The target was the flagellar secretion chaperone FliS from a Gemmatimonadota bacterium: MSYDRNLSTYRETSVMGSSREQLVPLLYEHLLVNLKRAAAQIRQGDLEGKAQSFSNASAIVYELLAALDFDRGGELASRLASLYAFWTQEISDISRTLDLDRLDQLIELVQPLHESWVEAARAAGQERAAGGAA

The starting design was an 86-residue minibinder: MKELVKALSKQIKKLAKTWDSESNELFDELYEALEAGMDEEEIYERLEEYAKKKGLDVELVEQFFNAGMRLINEDSPVVRRVLRSR

A model of the two together, with the target as the first chain:
Amino acid sequence: MSYDRNLSTYRETSVMGSSREQLVPLLYEHLLVNLKRAAAQIRQGDLEGKAQSFSNASAIVYELLAALDFDRGGELASRLASLYAFWTQEISDISRTLDLDRLDQLIELVQPLHESWVEAARAAGQERAAGGAA
Amino acid sequence: MKELVKALSKQIKKLAKTWDSESNELFDELYEALEAGMDEEEIYERLEEYAKKKGLDVELVEQFFNAGMRLINEDSPVVRRVLRSR
């Protein structure tokens, strides 16, 4: 049992590729969690909690921006960067104005990209499991 | 913004539908080659060839390959916190 646990930890560490493809969808998931939490906190009047949730959300967007490769990414990287800059500005504005309709619209913009990244990560993960199980 | 999100989402879903065991083998090979010090130009030439073969957007494939590497290599407190909360 402890030997199997050690092997499981070693395997997780040594399979960096599968971990890598799951990072973007995981960041998107946490972004959405913090945006939705901020919405609930605004409704409850918990403004200190909301500030923390938006701070977390903004930090996640900056990580997504930092993950872009502008040297090789060309137009796609520029389009994603524009989108992430827009999300950062919206988070800042919503935190100041407490505008729940804008927050709902922001969540609706993020959601389909999150779903798409989850599909890609699932596909990659399924192929690794199938190949490894053979 | 909605139109941009829709277009990006469509491209990412196409990548997901196209992904197979050849995709995993190539990405694993290229990640290992990068860690072993292979020239990045050669790595990205291989990614471009793969994208064209599969009918995928070259920039998307390159960004998908690169994003995980950058996020892991940048010792980010935010990324570490997200990974710990899994």

The site on FliS was largely helical. The binder's first helix lay along a mostly nonpolar surface including target Leu83, Leu113 and Trp117, while its second reached target Arg20 and Arg128. Its third and fourth helices met the target loop around Asp69 and Arg72, and its fourth and fifth covered target Leu23, Leu27 and Glu63.

All structures and binding outcomes were predicted computationally, and none was measured. Each trial applied edits to the working design, the best binder up to that point.

## Trial 1: positions 59 and 64

Predicted binding by the variant changing glutamate 59 to lysine and phenylalanine 64 to arginine trailed far behind that of the starting design. In helix 4, Glu59 had hydrogen-bonded to the backbone of target Leu76, and Phe64 had rested against target Glu21 and Trp117. The variant could not be placed reliably and was discarded. Reversing a charge and replacing a nonpolar ring with a cation were both plausible causes.

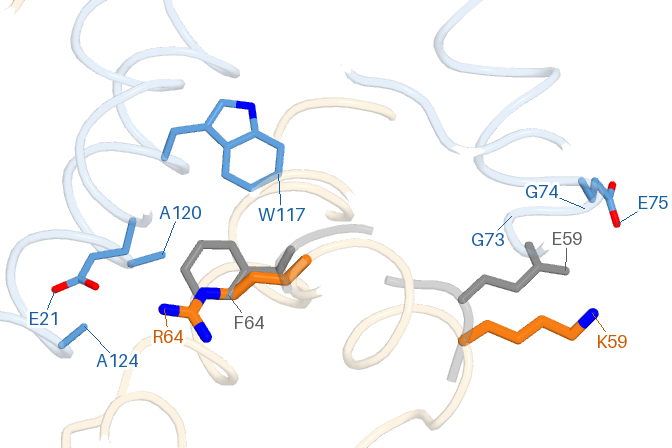
Glutamate 59 to lysine and phenylalanine 64 to arginine, overlaid on the earlier pose, with old side chains gray, new ones orange and target residues including Glu21, Glu75 and Trp117 blue. The close-ups each come from a single predicted structure, whose polar contacts are dashed; the description keeps to bonds found in a majority of the models.

## Trial 2: positions 76 and 78

Upon editing serine 76 to glutamine and valine 78 to methionine, the complex was predicted to form about as readily. Loop residue 76 lost its hydrogen bond to target Glu63, while Met78 in helix 5 bonded to that glutamate through its backbone and reached target Asn56 and Ala59. Gains and losses may have cancelled, and neither edit was kept.

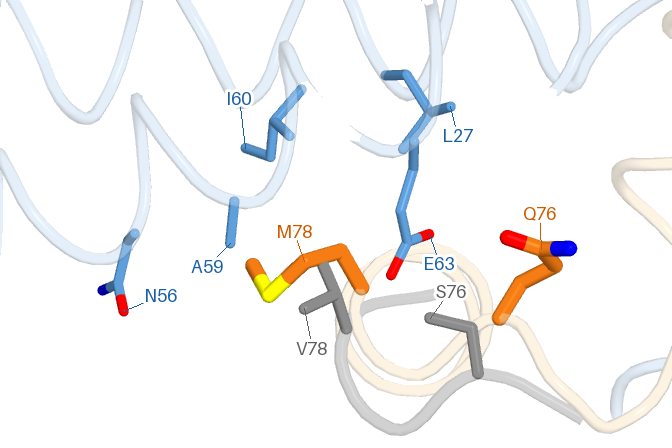
Serine 76 to glutamine and valine 78 to methionine, with target Asn56, Ile60 and Glu63.

## Trial 3: positions 5 and 86

In simulations, the variant changing valine 5 to isoleucine and arginine 86 to glutamine was predicted to bind more favorably than the working design. In helix 1, Ile5 retained contact with target Leu83, Leu109, Pro112 and Leu113, its extra carbon perhaps filling this nonpolar patch better. Terminal Gln86 stayed against target Leu26 and added a hydrogen bond to target His30. Either edit could have been responsible, and both were carried forward.

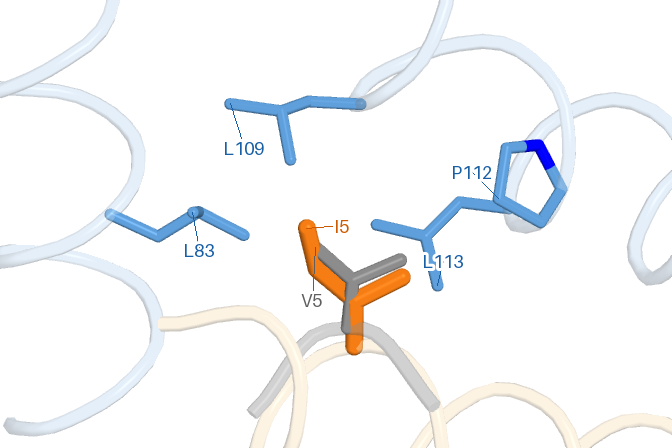
Valine 5 to isoleucine, with target Leu83, Leu109, Pro112 and Leu113.

## Trial 4: positions 9 and 71

The computed verdict on serine 9 to phenylalanine and leucine 71 to glutamate was a large loss in affinity. Ser9 in helix 1 had hydrogen-bonded to target Ser116, and Leu71 in helix 4 had nestled against target Leu23, Leu27 and Ala67. No dependable complex emerged, and the pair was rejected. The ring may have crowded a close polar contact, while the carboxylate was probably costly to bury among nonpolar groups.

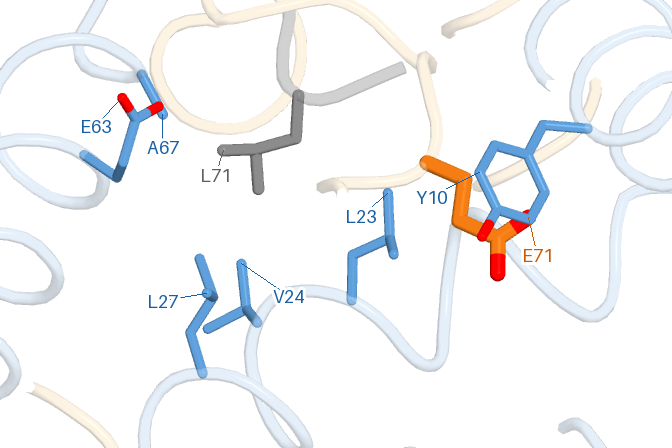
Leucine 71 to glutamate, overlaid on the earlier pose, with target Leu23, Leu27 and Ala67.

## Trial 5: positions 44 and 64

With tyrosine 44 to tryptophan and phenylalanine 64 to isoleucine applied, expected binding was greatly reduced. Trp44 in helix 3 still met target Arg72. Ile64 kept target Trp117 but no longer reached target Glu21, and binder Glu35 lost its salt bridge to target Arg20. The pair was dropped, and suggested that hydrophobicity alone might not replace the ring at position 64.

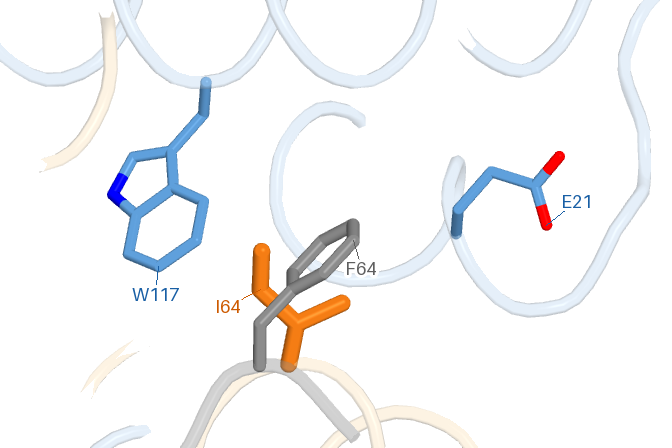
Phenylalanine 64 to isoleucine, with target Glu21 and Trp117.

## Trial 6: positions 24, 31 and 86

Modelled binding by the variant changing asparagine 24 to proline, tyrosine 31 to leucine and glutamine 86 to asparagine fell far short of the working design's. Hydrogen bonds from position 24 to the backbone of target Ala124, and from position 86 to target His30, disappeared. Leu31 only grazed target Arg20, against which tyrosine had rested. Proline may also have strained helix 2. All three edits were abandoned.

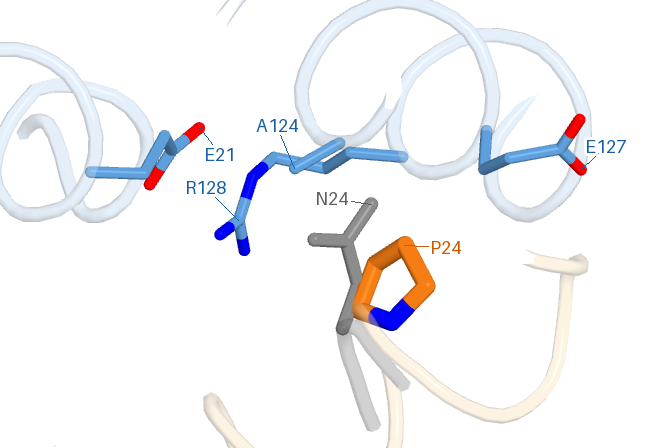
Asparagine 24 to proline, with target Ala124, Glu127 and Arg128.

## Trial 7: positions 24 and 73

Upon editing asparagine 24 to tyrosine and asparagine 73 to tryptophan, the modelled complex formed less readily. Tyr24 reached target Ser18 and Glu21 and hydrogen-bonded to target Arg128, but gave up the backbone bond to target Ala124, perhaps the more valuable interaction. Position 73 in helix 4 made no lasting target contact in either form. Neither edit was retained.

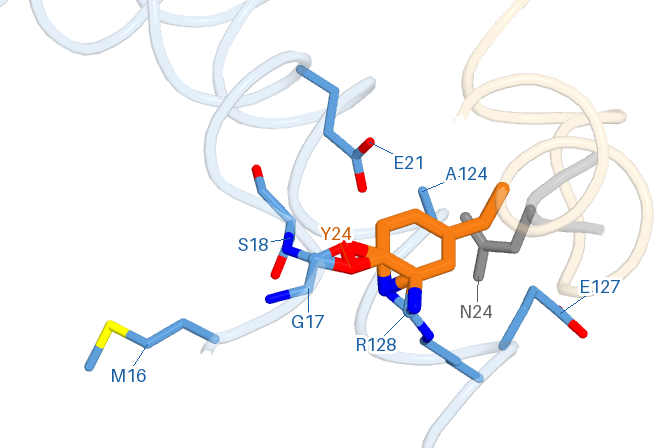
Asparagine 24 to tyrosine, with target Ser18, Glu21, Ala124 and Arg128.

## Trial 8: positions 12 and 81

In simulations, the variant changing isoleucine 12 to tyrosine and arginine 81 to threonine was predicted to bind far less favorably and was rejected. Tyr12 in helix 1 kept target Ser116 and Trp117 and added Leu113, while position 81 in helix 5 lost only a glancing contact with target Asn56. These contacts did not explain the decline, although tyrosine may have been too bulky.

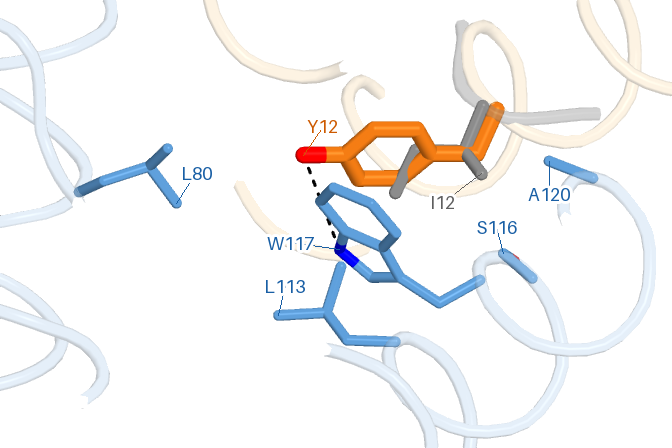
Isoleucine 12 to tyrosine, with target Leu113, Ser116 and Trp117.

## Trial 9: positions 12, 62 and 64

For isoleucine 12 to valine, glutamate 62 to leucine and phenylalanine 64 to asparagine, the prediction was a steep loss in affinity. Glu62 in helix 4 had merely brushed target Arg72, whereas Ile12 and Phe64 had both leaned on target Trp117. Shrinking both may have stripped nonpolar cover from that tryptophan, though no trustworthy arrangement was available to confirm this. The edits were discarded.

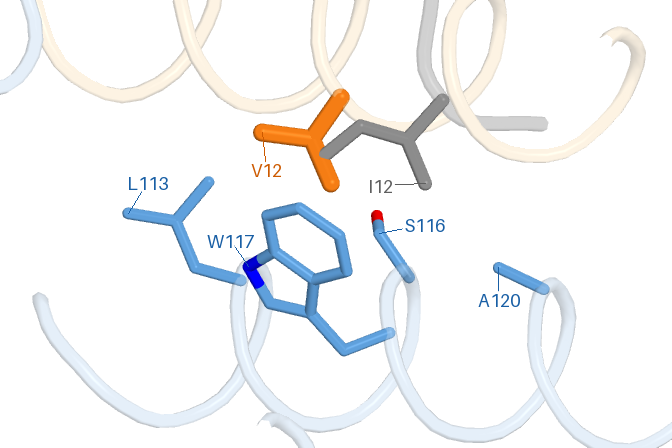
Isoleucine 12 to valine, with target Ser116, Trp117 and Ala120.

## Trial 10: positions 12 and 64

With isoleucine 12 to leucine and phenylalanine 64 to lysine applied, predicted binding was sharply reduced. Leu12 preserved the contacts with target Ser116 and Trp117, but Lys64 left Trp117 and scarcely reached target Glu21. Binder Ser9 also lost its backbone hydrogen bond to target Ser116. Removal of the ring seemed the likelier cause, though it was not isolated, and neither edit was kept.

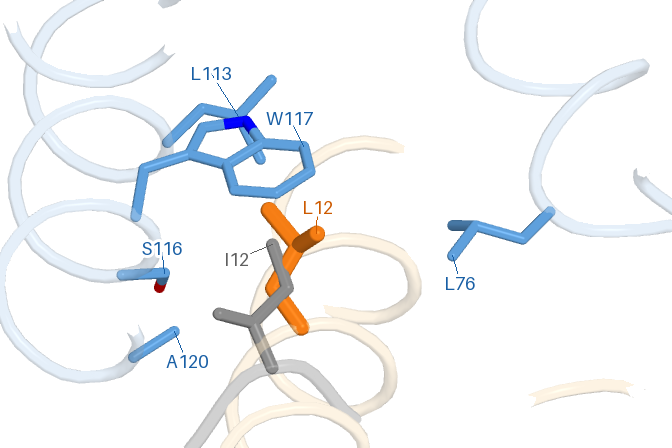
Isoleucine 12 to leucine, with target Leu113, Ser116 and Trp117.

## Trial 11: positions 35 and 86

Computed binding by the variant changing glutamate 35 to tyrosine and glutamine 86 to serine resembled that of the working design, which stayed in place. Position 35 in helix 2 lost its salt bridge to target Arg20, and Ser86 kept target Leu26 but no longer bonded to target His30. Neither polar interaction therefore appeared essential.

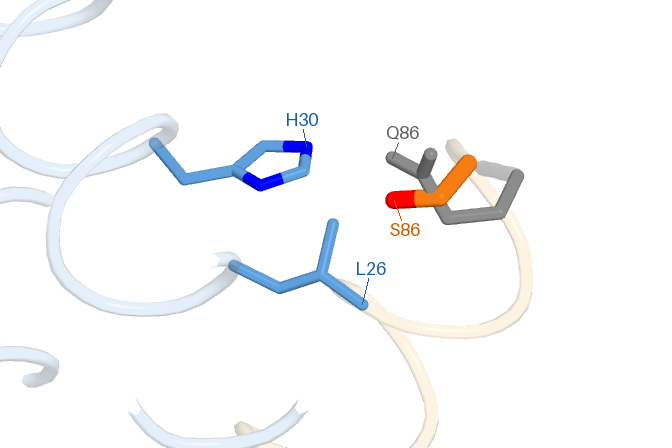
Glutamine 86 to serine, with target Leu26 and His30.

## Trial 12: positions 2 and 19

Upon editing lysine 2 to glutamate and tryptophan 19 to glutamate, the complex was predicted to form far less readily. Position 2 in helix 1 largely withdrew from target Leu109, and loop residue 19 kept target Ala123 but lost Ala124. Nearby, binder Ser21 lost its backbone bond to target Glu127. Acidic side chains probably covered these nonpolar surfaces poorly, and both edits were dropped.

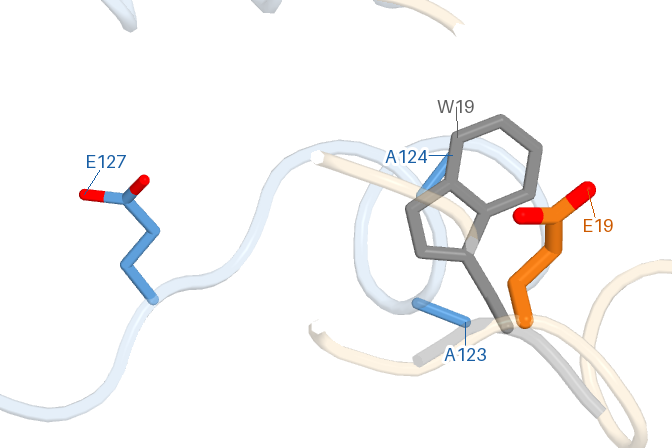
Tryptophan 19 to glutamate, with target Ala123, Ala124 and Glu127.

## Trial 13: positions 13 and 72

In simulations, the variant changing lysine 13 to tyrosine and isoleucine 72 to leucine was predicted to bind about as favorably as the working design and was not adopted. Tyr13 in helix 1 lay against target Ser116 and Glu119, as lysine had. Leu72 in helix 4 retained target Arg20 but released Leu23, suggesting that this contact was dispensable.

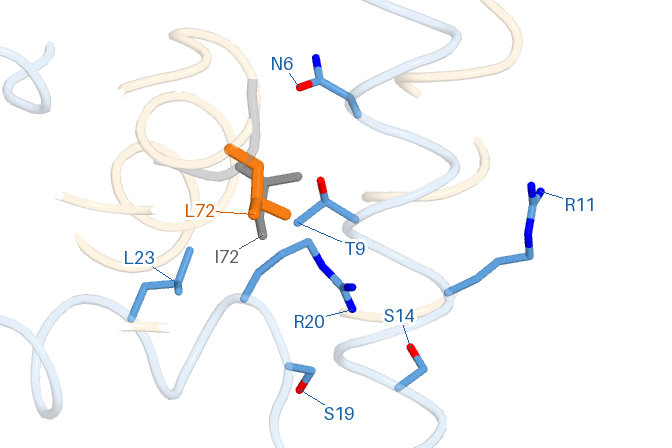
Isoleucine 72 to leucine, with target Arg20 and Leu23.

## Trial 14: positions 1, 24 and 44

The computed verdict on methionine 1 to leucine, asparagine 24 to arginine and tyrosine 44 to methionine was a loss in affinity. Terminal Leu1 exchanged target Leu83 for Leu109, and Met44 stayed on target Arg72. Arg24 lost the backbone bond to target Ala124, while binder Asp28 lost its salt bridge to target Arg128, which the new positive charge may have repelled. None of the edits was retained.

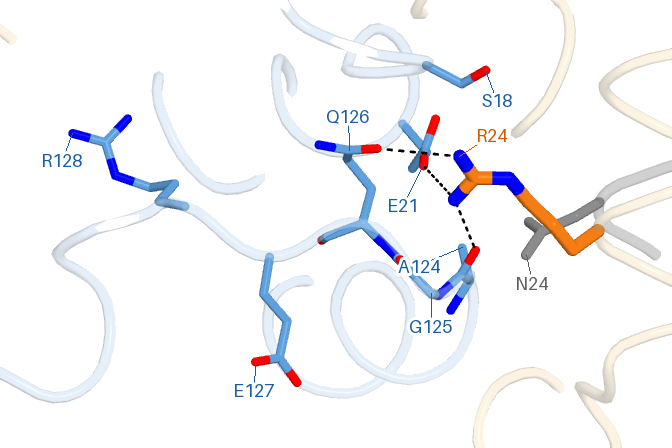
Asparagine 24 to arginine, with target Glu21, Ala124 and Arg128.

## Trial 15: positions 35, 66 and 72

With glutamate 35 to aspartate, asparagine 66 to methionine and isoleucine 72 to alanine applied, predicted binding was greatly enhanced, and all three entered the working design. Asp35 preserved the salt bridge to target Arg20. Met66 in helix 4 stayed against target Asp69 but lost a hydrogen bond to the backbone of target Ala67, and Ala72 kept target Arg20 while leaving Leu23.

Elsewhere, binder Trp19 reached target Glu127 and binder Tyr44 hydrogen-bonded to target Asp69. Shorter side chains around target Arg20 may have let the binder settle better, but no single edit could be credited.

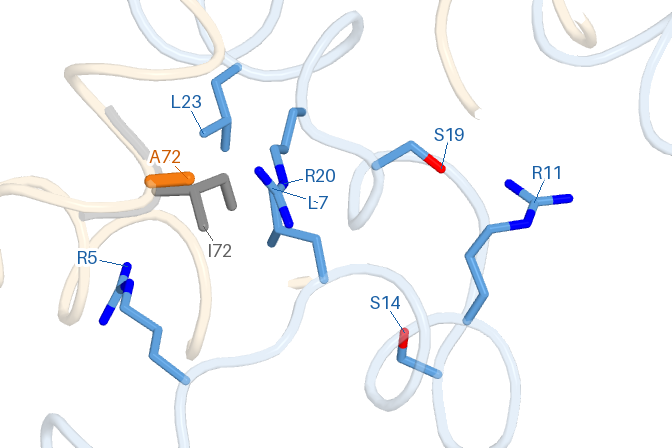
Isoleucine 72 to alanine, with target Ser19, Arg20 and Leu23.

## Trial 16: positions 62 and 72

Predicted binding by the variant changing glutamate 62 to histidine and alanine 72 to glutamate trailed that of the new working design. His62 traded a salt bridge with target Arg72 for a hydrogen bond to target Asp69. Binder Glu72 gained a salt bridge to target Arg20, but helix 1 lost some packing against target Leu83 and Leu113. The new pairing apparently did not offset the losses, and both edits were rejected.

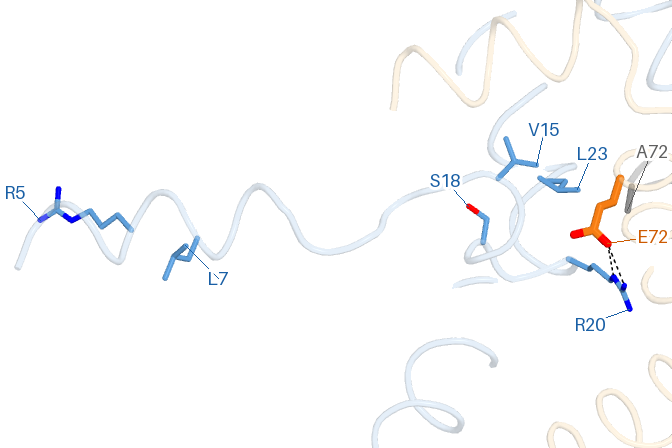
Alanine 72 to glutamate, with target Arg5, Arg20 and Leu23.

## Trial 17: positions 7 and 63

Upon editing alanine 7 to glutamate and glutamine 63 to methionine, the modelled complex formed about as readily. Position 7 in helix 1 had no persistent target partner before or after. In helix 4, Met63 exchanged a hydrogen bond to the backbone of target Asp69 for nonpolar contact with target Leu80 and Trp117, while binder Glu48 and Glu62 lost salt bridges to target Arg72. The changes seemed to balance, and neither edit was kept.

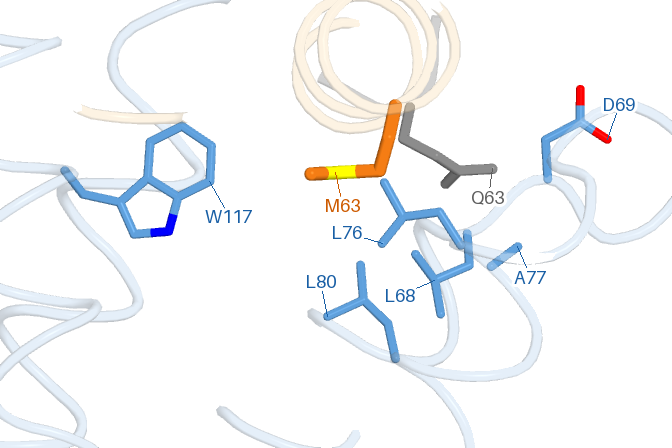
Glutamine 63 to methionine, with target Asp69, Leu80 and Trp117.

## The resulting design

The best design overall combined the edits of trials 3 and 15 and was predicted to bind far better than the start: MKELIKALSKQIKKLAKTWDSESNELFDELYEALDAGMDEEEIYERLEEYAKKKGLDVELVEQFFMAGMRLANEDSPVVRRVLRSQ

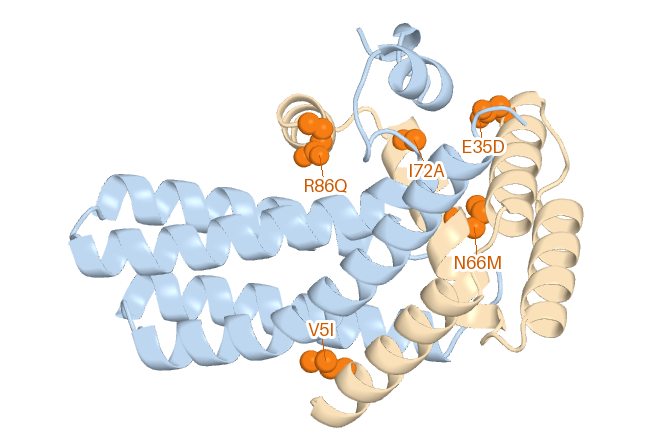
The final complex, with the target pale blue, the binder pale orange and side chains differing from the start as orange spheres.

The predictions favored nonpolar binder side chains on the target's helices: Ile5 near target Leu109 and Leu113, Ile12 and an aromatic Phe64 on target Trp117, Trp19 over target Ala123 and Ala124, and Leu71 against target Leu23 and Leu27. They also favored compact hydrogen-bonding residues, with Ser9 facing target Ser116 and Asn24 facing the backbone of target Ala124. The preferred combination placed short Asp35 and Ala72 by target Arg20, Met66 on target Asp69 and Gln86 by target His30, although positions 35 and 86 tolerated alternatives, as did 13, 63, 76 and 78.

Because edits always came in groups, preferences at single positions remained inferences. Within that limit, the predictions argued against replacing binder Ile12, Asn24 or Phe64, adding bulk at position 9, or putting charge on the nonpolar contacts at positions 19 and 71.